The target, a restriction system protein with an Mrr-like N-terminal domain from a Poribacteria bacterium: MNQARLPTKAQLEDKIIEVLLKNRLKNGRDAYMSGPNIGRKIGTYRQPYNTRASDPLSRIHYDILRRLKNEGRVEHSERIGWRLTETEYNGLTLNE

The starting binder, a nanobody numbered sequentially along its chain: QVQLQESGGGLVQAGGSLRLSCAASGNFSLSLGAGWYRQAPGKEREFVAAIGFLGNTKYADSVKGRFTISRDNAKNTVYLQMNSLKPEDTAVYYCASINGRYWGQGTQVTVSS

This is the structural model for those sequences.
Amino acid sequence: MNQARLPTKAQLEDKIIEVLLKNRLKNGRDAYMSGPNIGRKIGTYRQPYNTRASDPLSRIHYDILRRLKNEGRVEHSERIGWRLTETEYNGLTLNE
Amino acid sequence: QVQLQESGGGLVQAGGSLRLSCAASGNFSLSLGAGWYRQAPGKEREFVAAIGFLGNTKYADSVKGRFTISRDNAKNTVYLQMNSLKPEDTAVYYCASINGRYWGQGTQVTVSS
Repeated sequence: MNQARLPTKAQLEDKIIEVLLKNRLKNGRDAYMSGPNIGRKIGTYRQPYNTRASDPLSRIHYDILRRLKNEGRVEHSERIGWRLTETEYNGLTLNE
Repeated sequence: QVQLQESGGGLVQAGGSLRLSCAASGNFSLSLGAGWYRQAPGKEREFVAAIGFLGNTKYADSVKGRFTISRDNAKNTVYLQMNSLKPEDTAVYYCASINGRYWGQGTQVTVSS
């Protein structure tokens, strides 16, 4: 019997990191991505025009982003969005 | 549940070759990168090789020129080609995601004199 699987927070974390990594590679070192765009890219955010209430999954990436920030893996700039820290980027790309 | 599964270990004579494989479960992608580590009896686990998101590689000095890490994203698999094996390469070899969150159970490599 097949069981639908929801992504774990760890799997969503890895997807967020991948999305931010791809954004930096495409758009440069200084590029940020907004929280809503991150949610759309990882598939957890739904635009409210399709529903009258937020899907609880659509906000889970903010909890993950805050944890990643506290761990020094991402950074936030008010009203701009999120990006990888230099330390995280260098680890993922094996740069020193 | 995410699993990394190593294979390809075994017994080989010095000077021989082995190729290790590490396959990830379908819910996790090794595209962010992966690495190989090893632990010999009575020693701490040590870095062997890594491949990053861009495909660039790093090696421990003790294996440079002899080992090659590679990746097949379509198969969600990372490889370690080990050539010119020496008895000091004897260890349990572990695959890990590049962020260190996921580890395999290890595969034994034994190099006899």

The site spans two parts of the target. A helix presents acidic Glu13, Asp14 and Glu18 alongside hydrophobic Leu21 and Leu25, while the C-terminal stretch offers Leu92, Thr93, Leu94 and Glu96. At the start, the binder's CDR1 rests on the target's Asp14 and Glu18, its CDR2 reaches from Leu21 to the C-terminus, and its CDR3 meets both parts. All structures and binding effects here come from modeling, and none has been tested in the laboratory.

Round 1 tries Leu54Arg in CDR2, and predicted affinity holds steady. Leucine lies against the target's Leu25 and Thr93, whereas arginine keeps only Leu25, presumably through its aliphatic stem. The starting design remains the incumbent, the best so far.

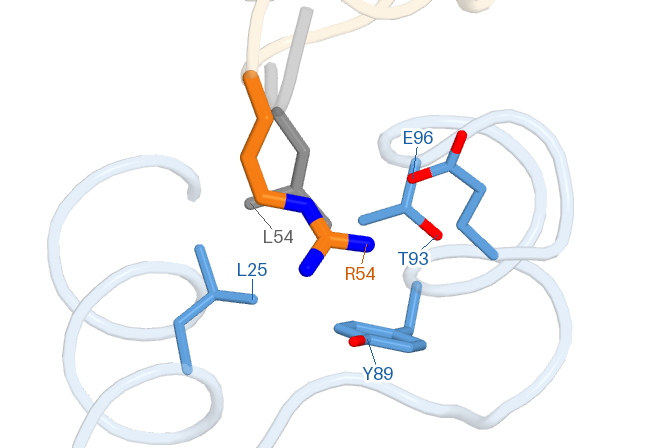
Leu54Arg near the target's Leu25, Tyr89, Thr93 and Glu96, with the old side chain gray, the new one orange and target residues blue. In every panel, a dashed line is a polar contact in that particular model; the text counts only contacts that most of the models share.

In round 2, Ile51Gly leaves predicted binding about the same and is not kept. Either residue only grazes the target's Leu94, so this CDR2 side chain seems to offer the interface little.

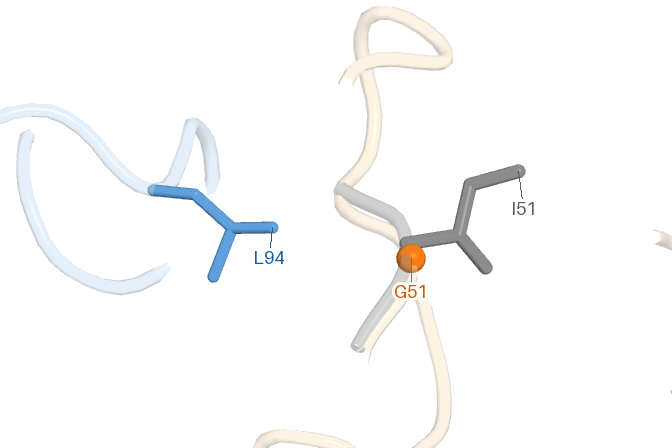
Ile51Gly beside the target's Leu94.

Round 3 makes Phe53Tyr in CDR2, which is predicted to strengthen binding. Both rings pack against the target's Leu21 and Leu25, and both residues form a backbone-to-backbone hydrogen bond with its Leu92. Tyrosine, however, trades contact with the target's Lys22 for Glu18. A ring with a polar tip plausibly suits a place where leucines border an acid. This design becomes the incumbent.

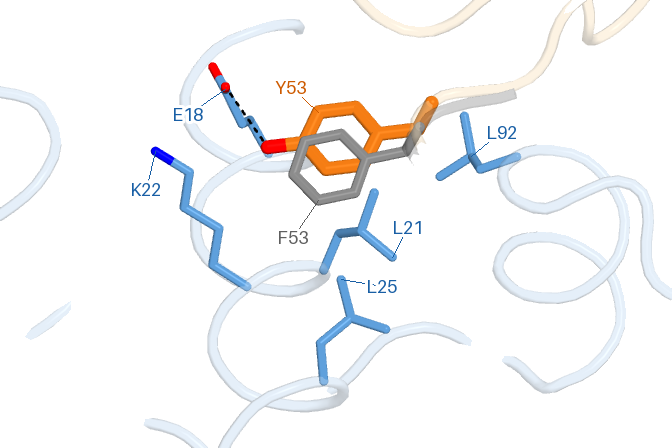
Phe53Tyr with the target's Glu18, Leu21, Lys22, Leu25 and Leu92.

With Tyr53Arg + Arg101His in round 4, predicted affinity falls sharply. The pair removes the ring and also the CDR3 arginine that forms a salt bridge with the target's Glu71. No reliable pose emerges, and this round cannot divide the blame.

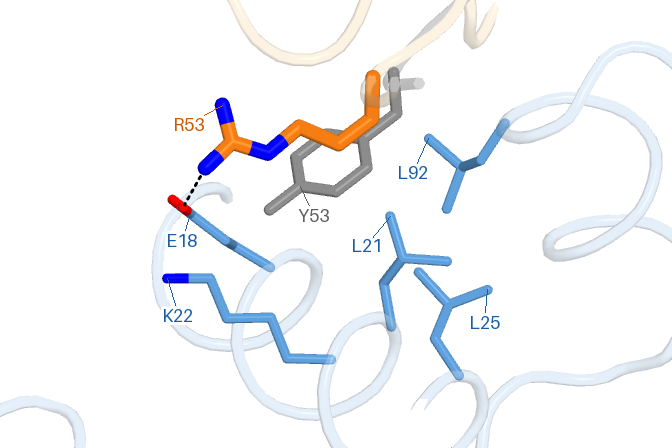
Tyr53Arg with the target's Glu18, Leu21, Lys22, Leu25 and Leu92.

Round 5 pairs Tyr53Ile + Tyr102Arg, and the design is far less likely to bind, by the model. Tyr102 in CDR3 has no stable target contact in the incumbent, making the lost ring at 53 the more obvious suspect, but the complex is too uncertain to show what either edit does.

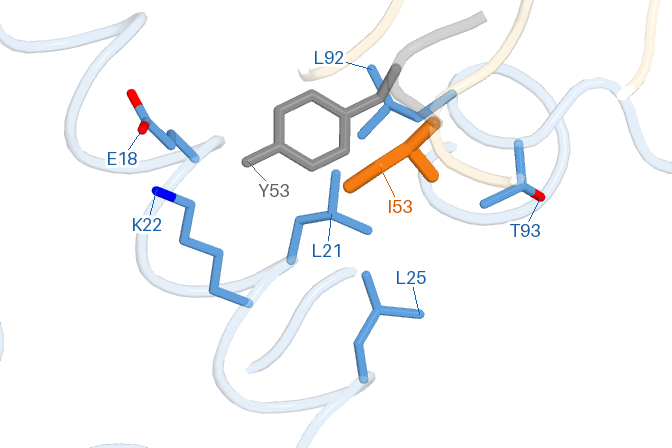
Tyr53Ile with the target's Glu18, Leu21, Leu25 and Leu92.

Round 6 takes Tyr53Arg alone, which is predicted to weaken binding greatly. Again the nanobody finds no convincing placement, so this edit is enough to account for round 4. Arginine might seem a good partner for the target's Glu18, but a flexible, charged chain is probably a poor substitute for a ring lying on leucines.

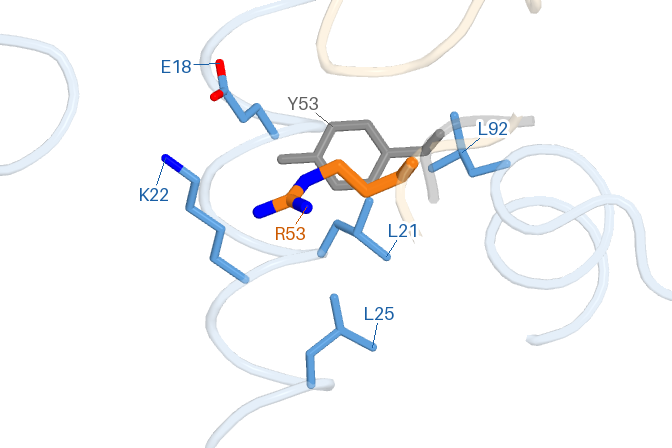
Tyr53Arg near the target's Glu18, Leu21, Lys22 and Leu25.

Under Tyr53Ile alone, in round 7, predicted affinity falls. Isoleucine still touches the target's Leu21 and Leu25 but loses Glu18 and the backbone bond to Leu92. New contacts, including a salt bridge from the binder's Lys58 to the target's Glu96, do not compensate. The drop is milder than in round 5, suggesting that Tyr102Arg adds harm there. The Phe53Tyr design stays the incumbent.

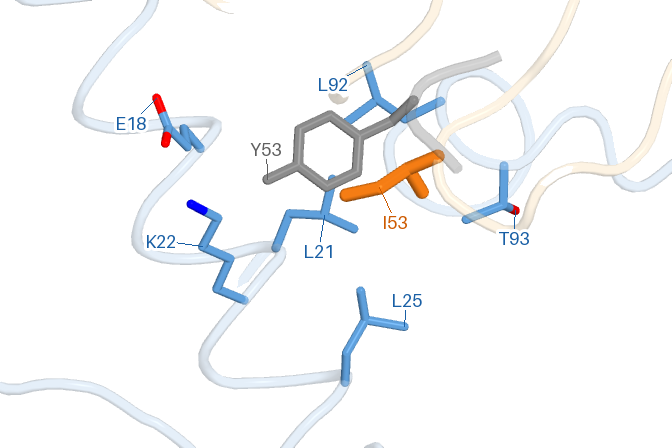
Tyr53Ile near the target's Leu21, Leu25, Leu92 and Thr93.

Round 8 brings Phe28Ser to CDR1, and the design is more likely to bind, by the model. Phenylalanine packs on the target's Asp14, while serine makes no lasting contact; elsewhere, the binder's Lys58 pairs with the target's Glu96. Removing a bulky hydrophobe from beside an acid may let the binder settle better, though the contacts do not establish this. Ser28 is carried forward.

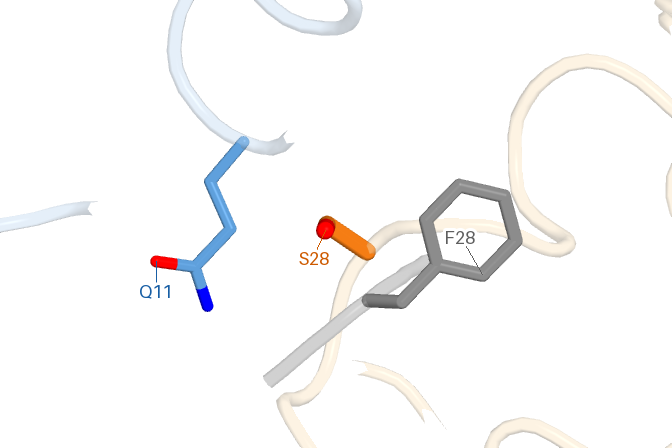
Phe28Ser near the target's Gln11, with the old binder laid onto the new pose.

Gly52Pro + Arg101Met, in round 9, is predicted to weaken binding severely and yields no trustworthy pose. Gly52 only brushes the target's Leu92 and Leu94, but proline could distort the backbone next to the binder's Tyr53. Methionine, meanwhile, cannot keep the salt bridge from Arg101 to the target's Glu13. Either edit could be responsible.

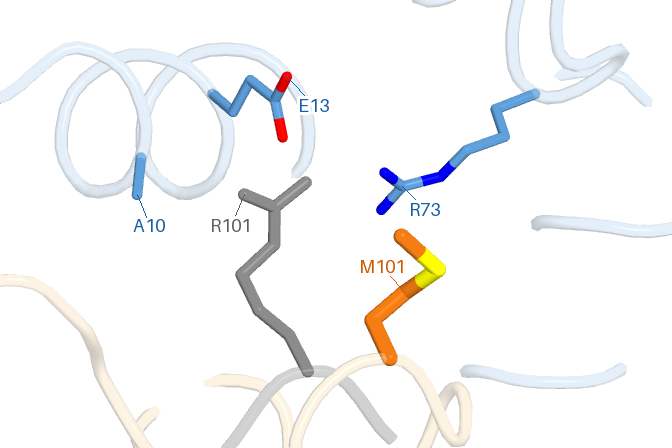
Arg101Met with the target's Ala10, Glu13 and Arg73.

Round 10 tests Ser29Val in CDR1, with no clear change in predicted affinity. Valine packs against the target's Asp14, which serine hardly reaches, but the added contact does not displace the incumbent.

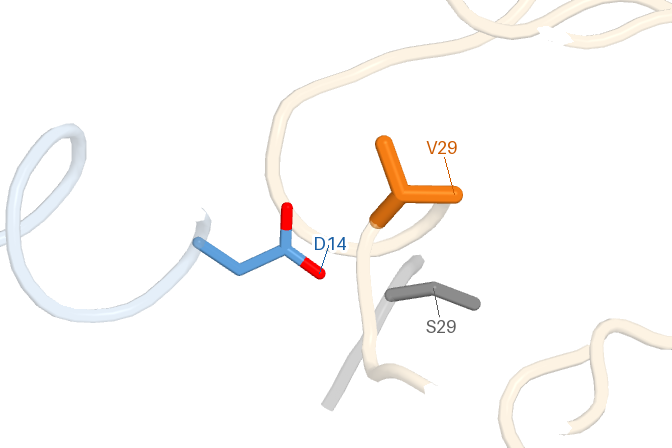
Ser29Val beside the target's Asp14.

After Leu54Phe in round 11, the design is less likely to bind, by the model. Phenylalanine keeps leucine's contacts with the target's Leu25 and Thr93, yet the binder's Tyr53 loses Leu25 and its Lys58 loses the salt bridge to Glu96. Since flexible arginine is tolerated here, the rigid ring may be crowding its neighbor. Leu54 stays.

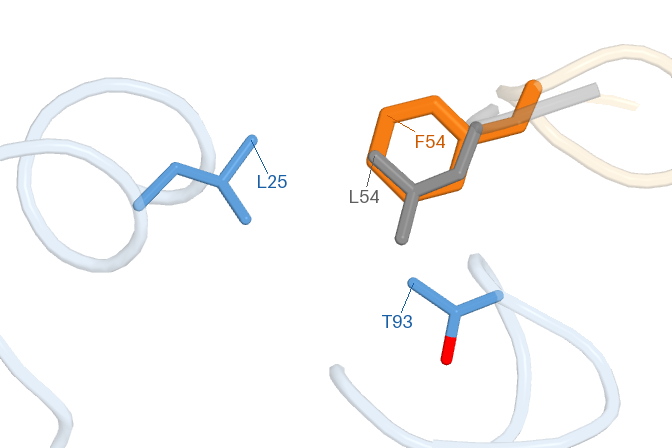
Leu54Phe with the target's Leu25 and Thr93.

Round 12 introduces Tyr53Asp, and predicted affinity falls steeply, leaving no dependable pose. In the current incumbent, tyrosine hydrogen bonds to the target's Glu18 as well as covering its Leu21 and Leu25. Aspartate would give up that cover and bring a negative charge near Glu18.

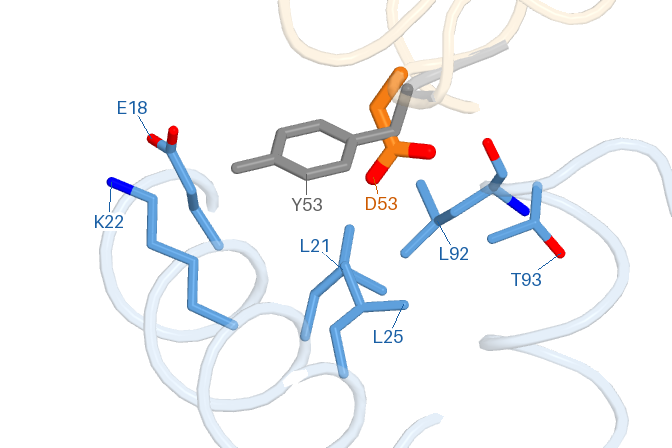
Tyr53Asp near the target's Glu18, Leu21 and Leu25, with the variant laid onto the earlier design's pose.

Ile98Tyr in CDR3, the edit of round 13, is predicted to strengthen binding. Isoleucine packs on the target's Leu92 and Leu94. Tyrosine keeps Leu92, exchanges Leu94 for Glu88, and hydrogen bonds to the target's Arg73 and Glu88. Its hydroxyl can both donate and accept, which likely suits the charged rim of this hydrophobic patch. This is the new incumbent.

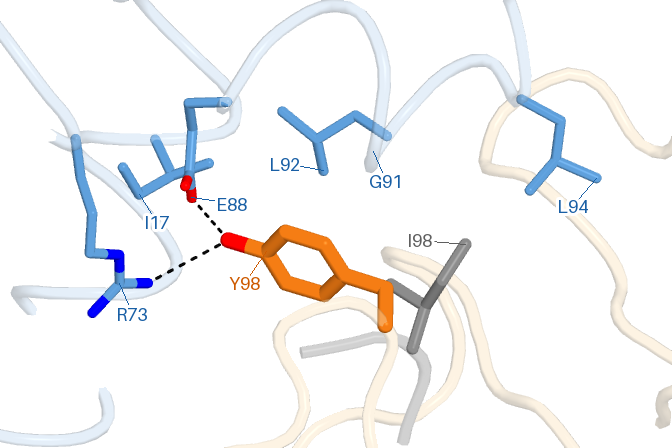
Ile98Tyr with the target's Arg73, Glu88, Leu92 and Leu94.

In round 14, Tyr53Val makes the design less likely to bind, by the model. Valine retains the backbone bond to the target's Leu92 and packs on its Leu21, Leu92 and Thr93, but it loses Glu18 entirely. Like isoleucine, it seems to supply hydrophobic contact without enough reach.

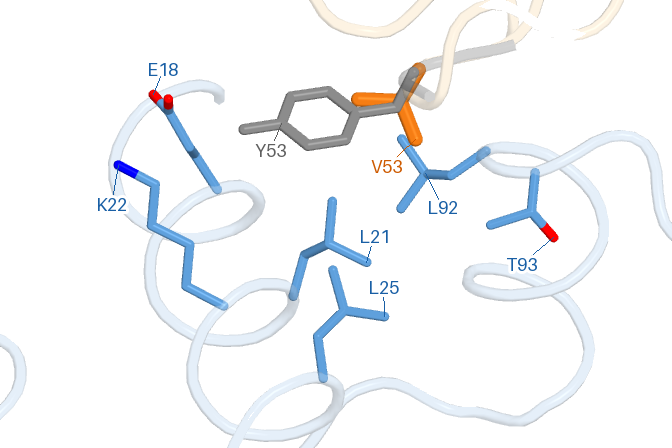
Tyr53Val with the target's Glu18, Leu21, Leu92 and Thr93.

Round 15 combines Ser29Gly + Thr57Arg, and predicted affinity barely moves. Position 29 now hydrogen bonds to the target's Asp14 through its backbone, which glycine does as readily as serine. Position 57 in CDR2 merely skims the target's Leu94 with either side chain. Neither edit is kept.

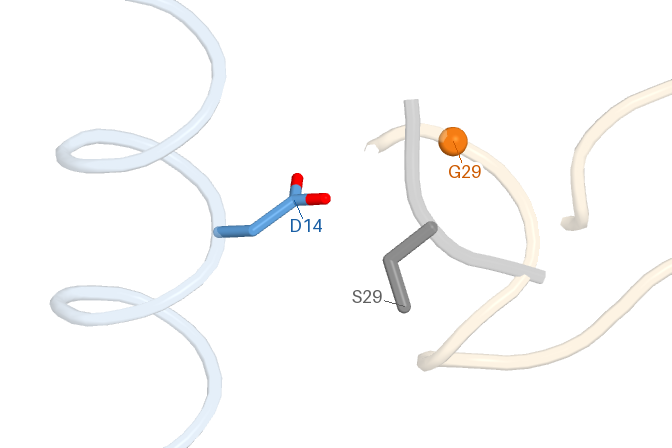
Ser29Gly beside the target's Asp14.

Gly52Ala, in round 16, has no clear effect on predicted binding. The added methyl rests against the target's Thr93 and Leu94, so there appears to be room for it, but the incumbent keeps its glycine.

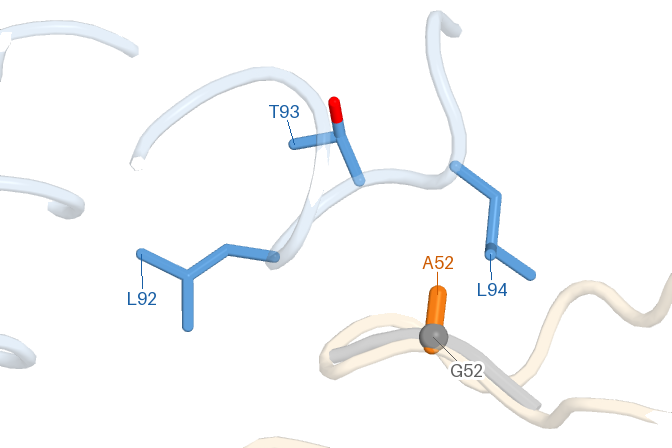
Gly52Ala with the target's Leu92, Thr93 and Leu94.

Round 17 tries Tyr53Asn, and predicted affinity falls a long way. Asparagine preserves the backbone bond to the target's Leu92 and contact with its Leu21, but loses both packing and hydrogen bonding to Glu18. The backbone bond alone is evidently insufficient, and a short polar side chain seems to suit this patch even less than a short hydrophobic one.

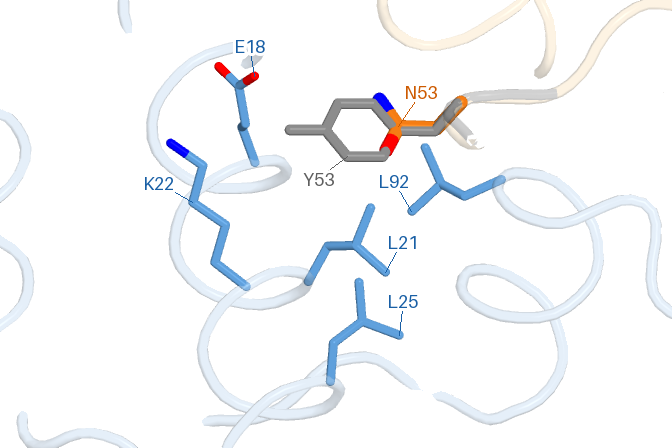
Tyr53Asn with the target's Glu18, Leu21 and Leu92.

With Ser29Val + Gly33Ala in CDR1, round 18 sees predicted affinity rise. Val29 keeps the backbone bond to the target's Asp14, and Ala33 packs on its Leu92, where glycine has no consistent contact. The binder's Asn27 and Ser28 also engage Asp14, and its Tyr98 gains the target's Gly91. Valine's neutral result in round 10 hints that alanine matters, but that was a different incumbent and Gly33Ala is not tested alone. Both edits are carried forward.

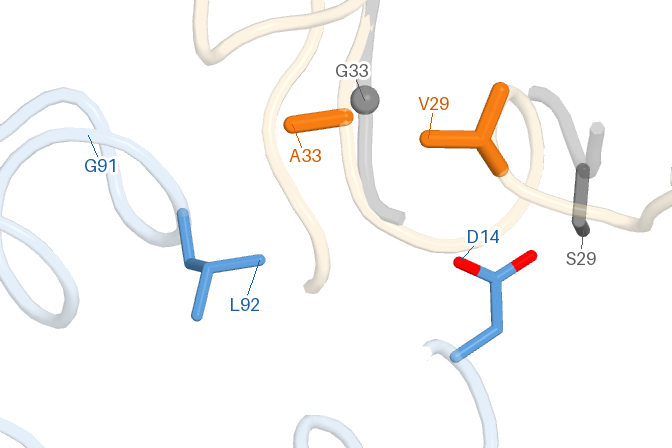
Ser29Val + Gly33Ala with the target's Asp14, Gly91 and Leu92.

Round 19 makes Arg101Asn, and the design is about as likely to bind, by the model. Arginine forms salt bridges with the target's Glu13 and Glu71 but also sits near its Arg67 and Arg73, whereas asparagine only grazes Arg73. Attraction and repulsion may roughly cancel here. The incumbent keeps Arg101.

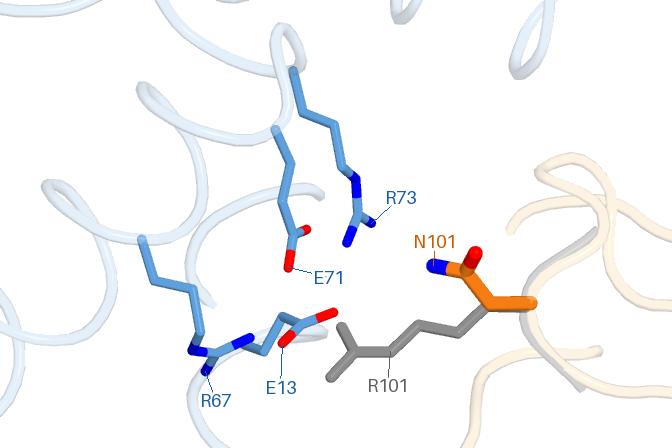
Arg101Asn with the target's Glu13, Arg67, Glu71 and Arg73.

The best design overall is that of round 18, carrying Phe28Ser + Ser29Val + Gly33Ala + Phe53Tyr + Ile98Tyr. Its interface is modeled with confidence, and it is predicted to bind far more strongly than the starting nanobody.

Its sequence: QVQLQESGGGLVQAGGSLRLSCAASGNSVLSLAAGWYRQAPGKEREFVAAIGYLGNTKYADSVKGRFTISRDNAKNTVYLQMNSLKPEDTAVYYCASYNGRYWGQGTQVTVSS

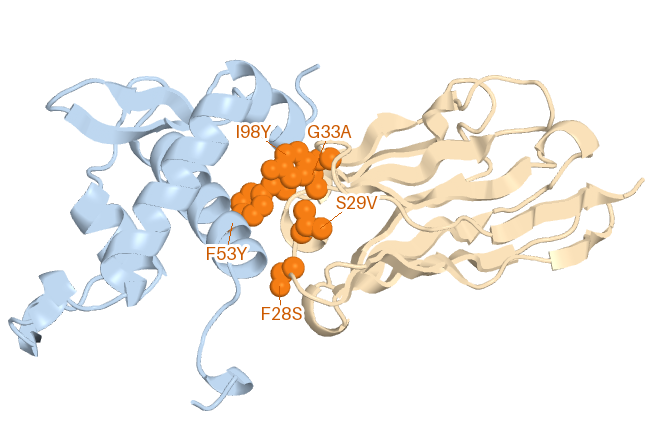
The final complex, with the target pale blue, the binder pale orange and side chains that differ from the start as orange spheres.

For this target, the predictions favor tyrosines where hydrophobic patches meet charged residues. At binder position 53, the ring covers the target's Leu21 and Leu25 and reaches Glu18, while the backbone bonds to Leu92. At position 98, tyrosine links packing on the target's Leu92 with hydrogen bonds to its Arg73 and Glu88. In CDR1, they favor serine over phenylalanine at 28, and Val29 together with Ala33, in a loop that offers its backbone to the target's Asp14 while Leu32 and Ala33 cover its Leu92. Binder positions 51, 57 and 101 appear more forgiving, although the harmful pairs containing Gly52Pro, Arg101Met or Tyr102Arg call for caution. The predictions argue against phenylalanine at 54 and, above all, against replacing the ring at 53, where aliphatic residues fare poorly and the charged and short polar ones fare worse still.